Nanobody design against a Cotesia SKP1 dimerisation domain protein

The binder covers a mostly helical surface, with a few adjoining loops, on a SKP1 component dimerisation domain-containing protein from Cotesia. The target sequence may represent a single domain of that protein.

Target: MNRGNGDFVTIRCSDGDIRTRRSALQPYRALYEARSAFSGALSEIRLPHLPTSVAGQIVTWAERHMNDPGRSSFEPTQNVDVTLTPEDSNQLSSLDINTLLQVIQASDEYIILDLLSGACKRAAEVFENTDPMVLRRELFNGESGFSEEEEERLRHETEWIEEL

Starting nanobody (VHH): QVQLVESGGGLVQAGGSLRLSCAASGFTSGLTFYWWYRQAPGKEREWVAAINSRIGVTWYADSVKGRFTISRDNAKNTVYLQMNSLKPEDTAVYYCNVIILTISGNNADYWGQGTQVTVSA

Backbone model:
């Protein structure tokens, strides 16, 4: 008899699957769309636009915090302000800015408010210590936020305005 | 369709103030970065200020810290740049830009057409 399988859920992502414990995800009801999913035998959660690179970060965080005292489901408008542990900080600081921002976006969409709080704190640190143009380049796969054609096109379109 | 419309530019004397607005439409609010850039004649475009309300951060270029304030009204989907203690070197075309983040990482950006700010000595 395999009792361990009843304790797990599979997240079906855009590029693969990730398994985790059901108790790790219990506070994050928006992840499984049916808010009663953890009252039954639900064994999978379908998130077809979520990459495994992002889902893995959610799972890593959720498993680390699954036994925190007072942990409960989050309401969409709830204010949550976490104090990052060293392990939390190590996880978040290991992420490139694109992955970190994807984690923030996913946490916001799926109401993962503790991770959202921690990831936003890390993002603020990155922004304070990085040239915004470097950050912009990272957001567009190494571009400056403009392609060369876009920069030339914009310069041409605004040249007459600069003569004022 | 995403649209950004800047307003509030004009001519002002040194030491004066202006408030720029960027009205955004064609997308819902979320994890978005709003940027103000400026470009003076003969110079490269430079960033001035940025905001992400969800992360809870604002940024300012060193040249404008303490004088400029960026803010957002989520209900109106409008970003503001309050410019105080203006100097002639603040003279430029000011551009609004938004970066819309996605869970997949396929981010998109949009630009307004700009508004002229001229600061006379």
């Amino acid at each position: 008899m395999n009792r361990g399988n009843g304790d797990f859920v599979t997240i079906r992502c855009s590029d693969g699957d990730i398994r985790t414990r059901r108790s790790a995800l219990q506070p994050y009801r928006a992840l499984y769309e049916a808010r009663s999913a953890f009252s039954g035998a639900l064994s999978e959660i379908r998130l077809p636009h979520l990459p495994t690179s992002v889902a893995g970060q959610i799972v890593t965080w959720a498993e680390r915090h699954m036994n925190d005292p007072g942990r409960s489901s989050f309401e969409p408008t709830q204010n949550v302000d976490v104090t990052l542990t060293p392990e939390d900080s190590n996880q978040l600081s290991s992420l490139d800015i694109n992955t970190l921002l994807q984690v923030i976006q996913a946490s916001d969409e799926y109401i993962i408010l503790d991770l959202l709080s921690g990831a936003c704190k890390r993002a603020a640190e990155v922004f304070e210590n990085t040239d915004p143009m470097v950050l912009r380049r990272e957001l567009f796969n190494g571009e400056s936020g403009f392609s060369e054609e876009e920069e030339e096109r914009l310069r041409h379109e605004t040249e007459w305005i600069e003569e004022l | 369709q995403v649209q950004l419309v800047e307003s509030g530019g004009g001519l002002v004397q040194a030491g004066g103030s202006l408030r720029l607005s960027c009205a955004a439409s064609g997308f819902t609010s979320g994890l978005t970065f709003y940027w103000w850039y400026r470009q003076a004649p003969g110079k490269e475009r430079e960033w001035v200020a940025a905001i992400n309300s969800r992360i809870g951060v604002t940024w300012y270029a060193d040249s404008v810290k303490g004088r400029f304030t960026i803010s957002r009204d989520n209900a109106k989907n409008t970003v503001y740049l309050q410019m105080n203690s203006l100097k002639p070197e603040d003279t430029a075309v000011y551009y609004c830009n938004v970066i819309i983040l996605t869970i997949s990482g396929n981010n998109a950006d949009y630009w307004g057409q700009g508004t002229q700010v001229t600061v006379s000595a």

Numbering runs sequentially along each chain and follows no antibody scheme. All structures, and all effects on binding, are computed rather than measured. Each design changes the parent, meaning the best binder so far, and is carried forward only if it improves on it.

The first change is W35Q, in CDR1, where the tryptophan rests against target P132. Its predicted effect is to weaken binding greatly. The glutamine only grazes target F127, and the binder shifts, drawing its I55 away from target I104 and A123. The broad ring probably helps seat the nanobody against the proline.

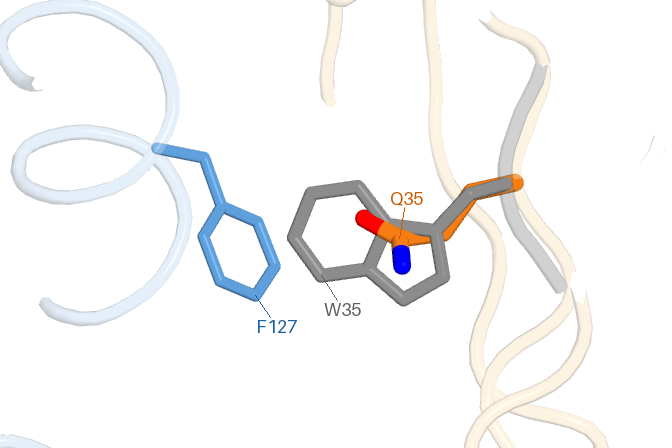
W35Q near target F127, with the old side chain in gray, the new one in orange and the target in blue. Here and below, any dashes link polar atoms that lie close in one sampled model; the text counts only contacts that most of the models share.

D109L replaces a CDR3 aspartate that forms a salt bridge with target R136 and touches F140. Taken alone, this variant is expected to bind far less tightly than the parent. The leucine lies against target R136 and L139 in a different pose. It cannot pair with the arginine's charge, which likely explains the loss.

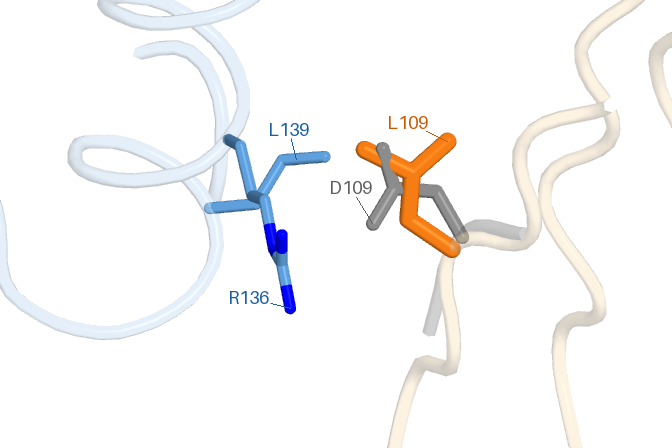
D109L beside target R136 and L139.

W35R/I55T/L101K alters all three CDRs. Binder W35 meets target P132, binder I55 covers target I104, C120, A123 and F127, and binder L101 touches target L101 and L139. When these changes enter the parent, predicted binding declines sharply. The nanobody docks differently, its arginine pairing with target D131 while the threonine and lysine find no lasting partner. Losing so much nonpolar contact is a plausible cause, though no single change can be blamed.

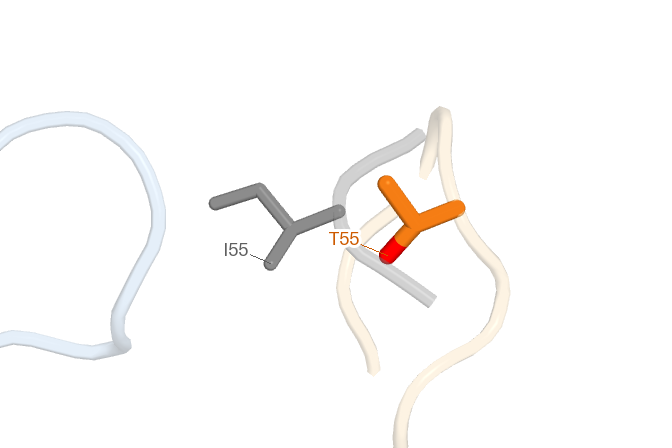
I55T, with no target residue close enough to be drawn.

In F33M/R54N/N107I/A108L, the original phenylalanine touches target L101 and F127, and the arginine pairs with target D108. The asparagine bonds to the backbone of target L139 and meets F140, which the alanine just brushes. Together the changes greatly weaken modelled binding. In a new pose, the methionine meets target P132 and the isoleucine meets target L101, L139 and F140, while the other two make no stable contact. The added packing apparently cannot replace what is lost.

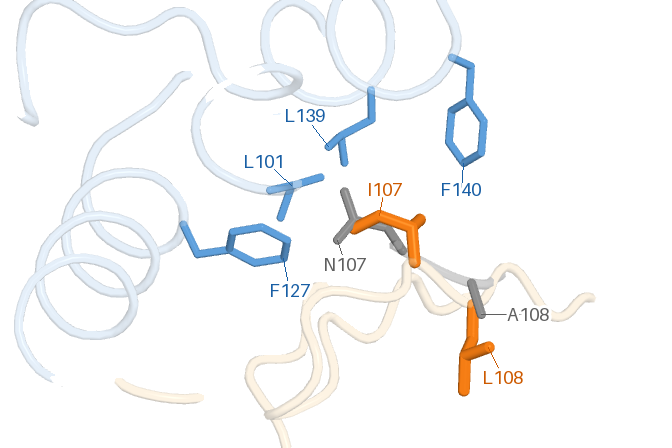
N107I and A108L with target L101, F127, L139 and F140.

L101H changes the CDR3 leucine lying against target L101 and L139. By itself, it is predicted to give tighter binding, and this design becomes the parent. The histidine still touches target L101, adds Q102, hydrogen bonds to N98 and bonds through its backbone to Q105. A ring with polar atoms seems to suit this boundary between nonpolar and amide side chains.

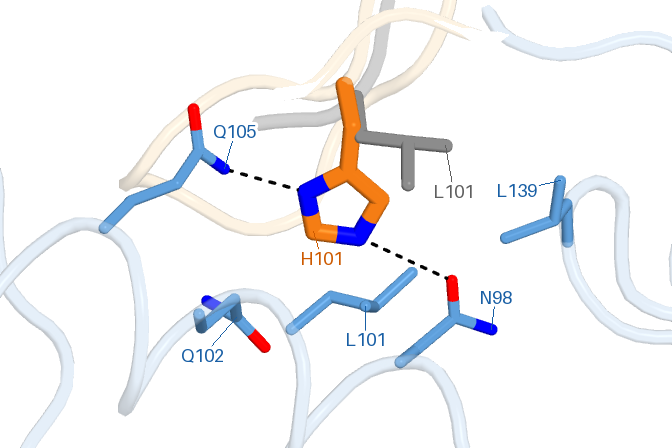
L101H among target N98, L101, Q102, Q105 and L139.

Next is N52L/N97I/S104Y/G105R. Binder N52 touches target F127, and binder N97 hydrogen bonds to target R136. The serine's backbone bonds to target Q102, which the glycine skims. With these changes, computed binding falls steeply. The pose shifts, and among the new residues only the tyrosine holds a contact, with target H49. The lost hydrogen bonds may account for part of the drop.

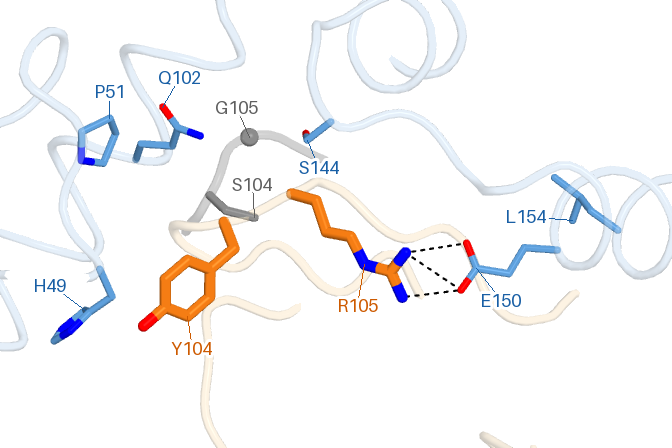
S104Y and G105R with target residues including H49, P51 and Q102.

F33W enlarges a CDR1 ring that, in this parent, sits among target L101, F127, L135 and L139. What it does to predicted binding is weaken it. Of those partners the tryptophan keeps only F127, suggesting that the larger ring fits this nonpolar hollow poorly.

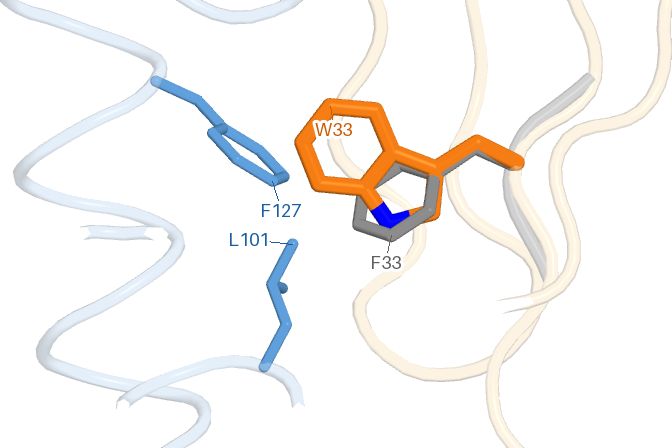
F33W beside target L101 and F127.

V57N replaces a CDR2 valine that touches target F127 and E128. On its own, the variant is expected to bind about as tightly as the parent, and it is not kept. The asparagine still leans on target F127, so this position appears to tolerate a small polar group.

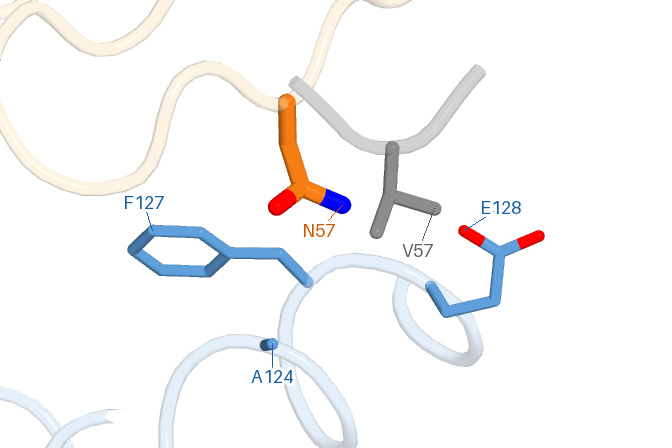
V57N with target A124, F127 and E128.

In T28Y/W35D/W59R, the CDR1 threonine has no regular partner, while binder W35 touches target P132, M133 and R136. Binder W59, in CDR2, covers target F127, P132 and L135 and bonds to the backbone of F127 and T130. When the three changes are introduced, predicted binding declines severely. No reliable pose emerges, so the new contacts are unknown. Exchanging two large aromatic rings for charges probably removes much of the seating surface.

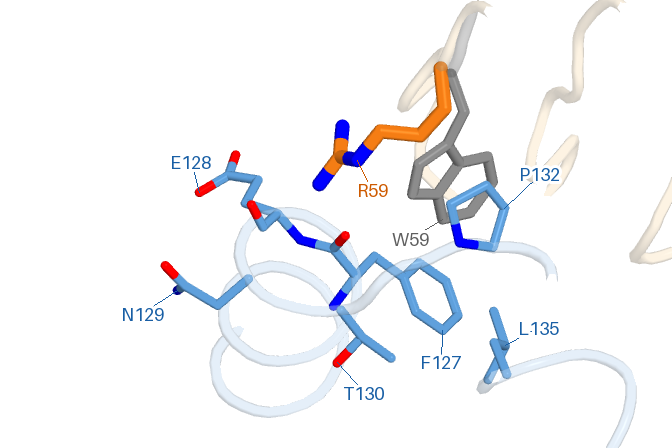
W59R laid onto the parent's pose, with target residues including F127, T130, P132 and L135.

N97D/I103L/A108I lies wholly in CDR3. The asparagine bonds to target R136, the isoleucine fits against target L50, Q105 and A106, and the alanine scarcely reaches target F140. The computed effect is weaker binding, even though the aspartate makes a salt bridge with target R136. The leucine trades target L50 for H49 and keeps the backbone bond to Q102, while binder I108 adds little. The pose shifts and binder W35 leaves target P132, which may outweigh the new charge pair.

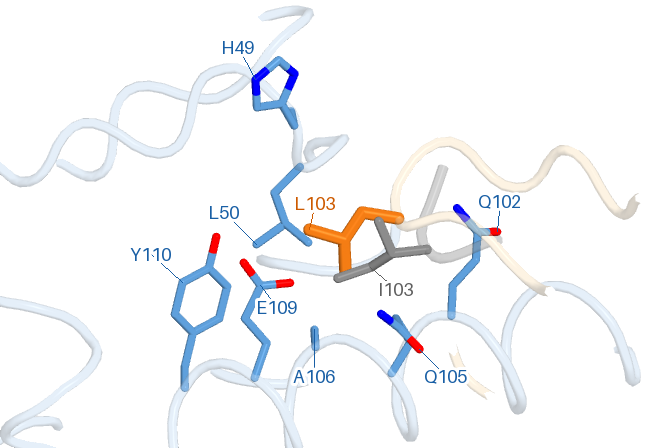
I103L with target residues including H49, L50, Q105 and A106.

R54F/I55L/D109E changes a CDR2 arginine that pairs with target D108 and touches L116, its neighbour on target C120, A123, A124 and F127, and the aspartate paired with target R136. The variant is predicted to bind more tightly than the parent and takes its place. As the pose adjusts, the phenylalanine settles on target L101 and F127, while the leucine and glutamate keep their predecessors' partners. Extra nonpolar burial with the R136 salt bridge intact is a likely reason, but the contributions cannot be separated.

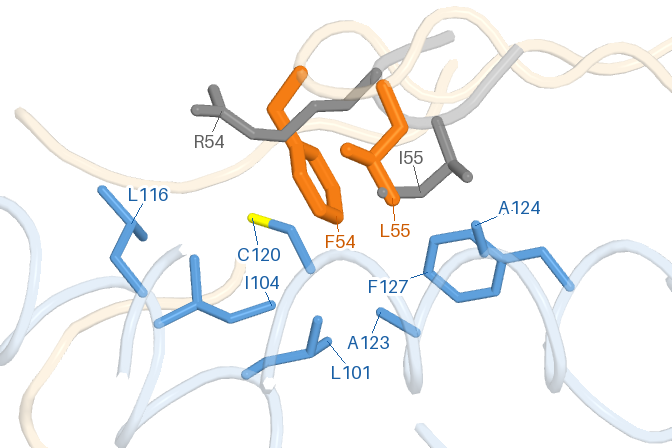
R54F and I55L with target residues including L101, C120, A123 and F127.

F33I puts a branched side chain in place of the ring among target L101, F127, L135 and L139. Once it is introduced, modelled binding drops sharply. The isoleucine reaches only target F127, the nanobody moves, and binder H101 loses its hold on target N98. Since tryptophan also does worse here, phenylalanine's size and shape seem to matter beyond simple hydrophobicity.

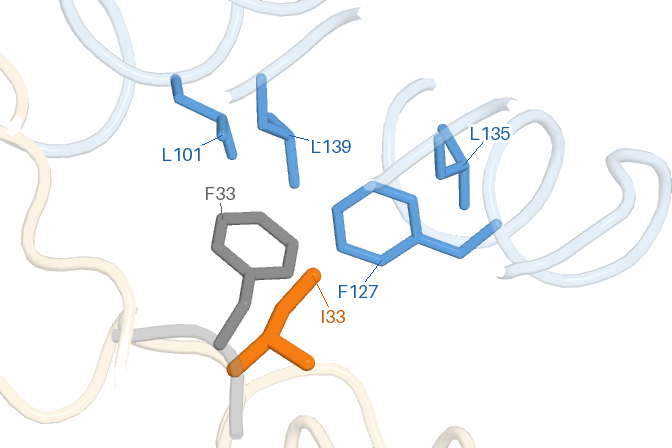
F33I with target L101, F127, L135 and L139.

F33S/V57L/N97L/E109W changes the same ring, the valine on target F127, and the asparagine and glutamate that hold target R136. The set is predicted to weaken binding greatly. There is no dependable pose from which to read contacts, but removing both the ring and the arginine's polar partners is a plausible cause.

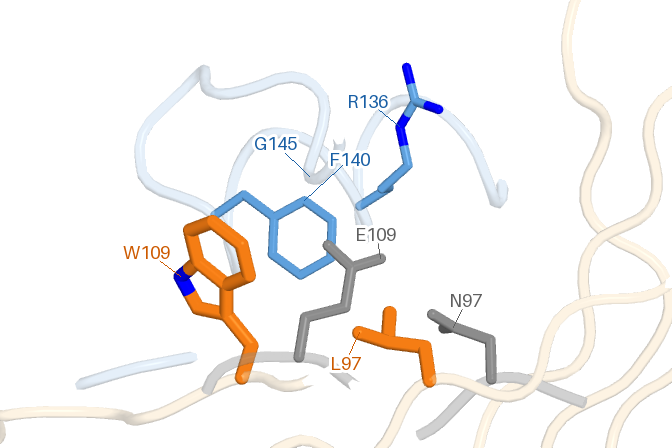
E109W and N97L with target R136, F140 and G145.

In L55F/I99L/I103L/E109Q, binder L55 covers the patch around target C120, and binder I99 touches target R136, L139 and F140. Binder I103 meets target H49, L50, Q105 and A106, and the glutamate pairs with target R136. Taken together, these changes are expected to give looser binding than the parent's. In a shifted pose, the phenylalanine loses target A124, the leucines lose target L139 and H49 respectively, and the glutamine reduces the salt bridge to a hydrogen bond. Several small losses may add up.

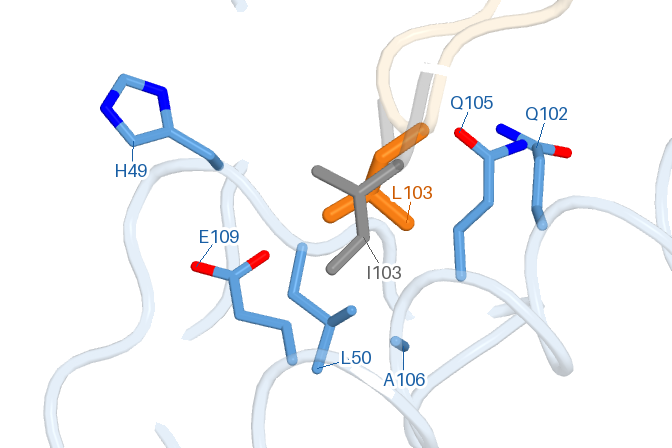
I103L with target residues including H49, L50, Q102 and Q105.

N97W replaces the CDR3 asparagine that hydrogen bonds to target R136. When it is placed in the parent, predicted binding declines. The tryptophan reaches target F146 instead, the pose shifts, and binder framework residue Y37 also loses target R136. The aromatic contact seems a poor exchange for support around the arginine.

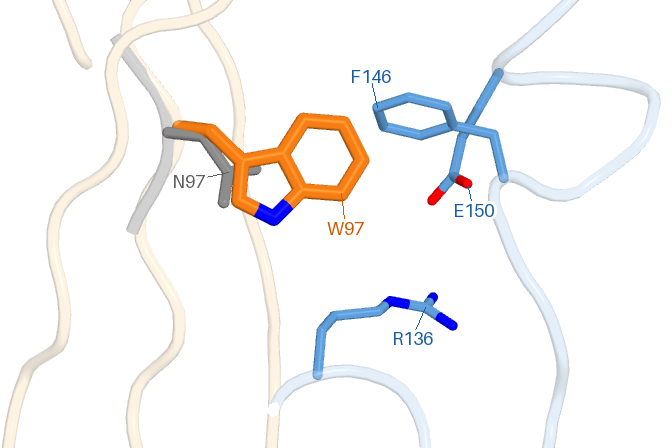
N97W with target R136, F146 and E150.

L31G removes a CDR1 side chain that lies on target L101, I104 and Q105. It leaves computed binding about as it is, and the parent stays. The glycine makes no lasting contact, the pose shifts, and binder H101 and T102 lose bonds to target Q105. The contacts do not explain why this costs so little.

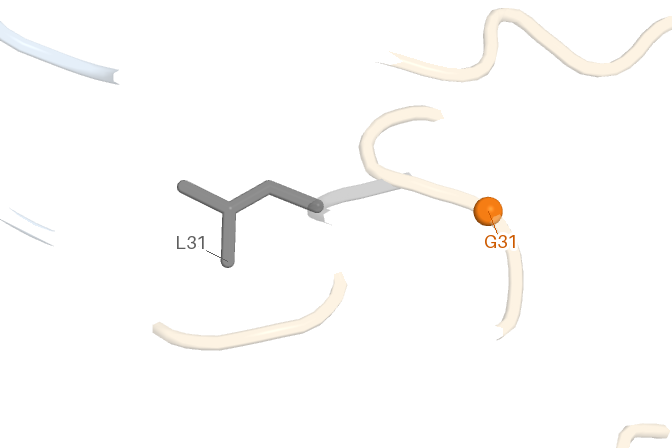
L31G, with no target residue near enough to be shown.

In N52F/T102S/N107V/A108S, binder N52 touches target F127 and the threonine's backbone bonds to target Q105. Binder N107 bonds to target N98 and the backbone of L139, while the alanine has no steady partner. This variant is predicted to bind more tightly and becomes the parent. The phenylalanine spans target L101 and F127, and the valine covers target L139 and F140. Binder S102 keeps the backbone bond, and S108 stays free. The pose shifts, taking binder F54 over to target I104, D108 and L116. Fuller coverage of nonpolar surface may explain the gain, which belongs to the set as a whole.

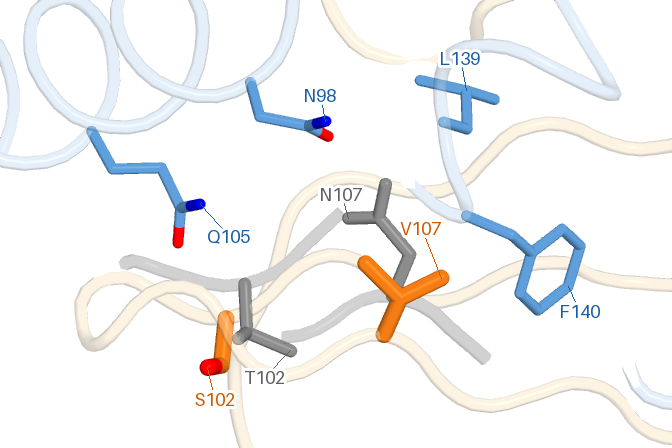
N107V and T102S with target N98, Q105, L139 and F140.

S104N changes a CDR3 serine whose backbone bonds to target Q102. With it, modelled binding holds roughly steady, and the change is not kept. The asparagine makes the same bond, presumably because a main-chain contact asks little of a small polar side chain.

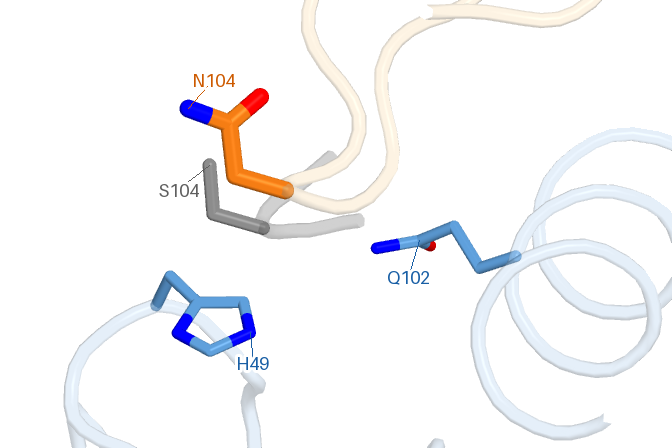
S104N beside target H49 and Q102.

The best design overall combines L101H, R54F/I55L/D109E and N52F/T102S/N107V/A108S. It is predicted to bind far better than the starting nanobody, and its interface is modelled with confidence.

Final nanobody: QVQLVESGGGLVQAGGSLRLSCAASGFTSGLTFYWWYRQAPGKEREWVAAIFSFLGVTWYADSVKGRFTISRDNAKNTVYLQMNSLKPEDTAVYYCNVIIHSISGNVSEYWGQGTQVTVSA

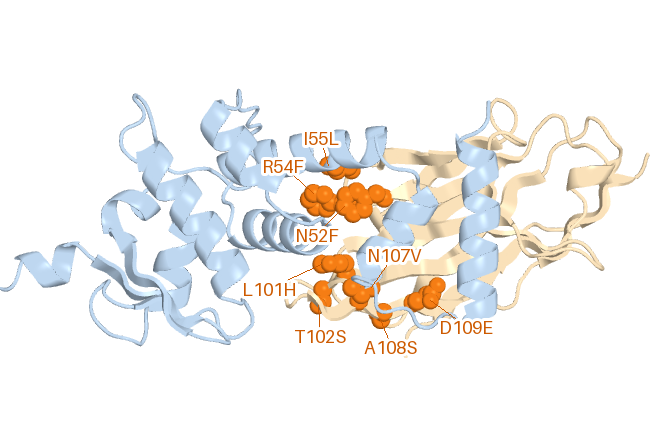
The final complex, with the target in pale blue, the binder in pale orange and side chains that differ from the start as orange spheres.

The predictions favor a binder that covers the nonpolar surface around target L101, F127 and P132 with aromatic rings. Single changes support phenylalanine at binder position 33 and tryptophan at 35. Binder F52 and W59 share that surface, F54 and L55 extend toward target C120, I99 and V107 cover target L139 and F140, and I103 reaches target L50, although the evidence for these comes from combined changes.

Polar groups are favored where the target offers a partner: histidine at binder 101 for target N98, and asparagine at binder 97 with an acidic side chain at 109 for target R136. Binder positions 31, 57 and 104 each tolerate the single change tried there. The predictions argue against resizing the ring at binder 33, putting polar or charged residues at 35, and trading the partners of target R136 for hydrophobic bulk.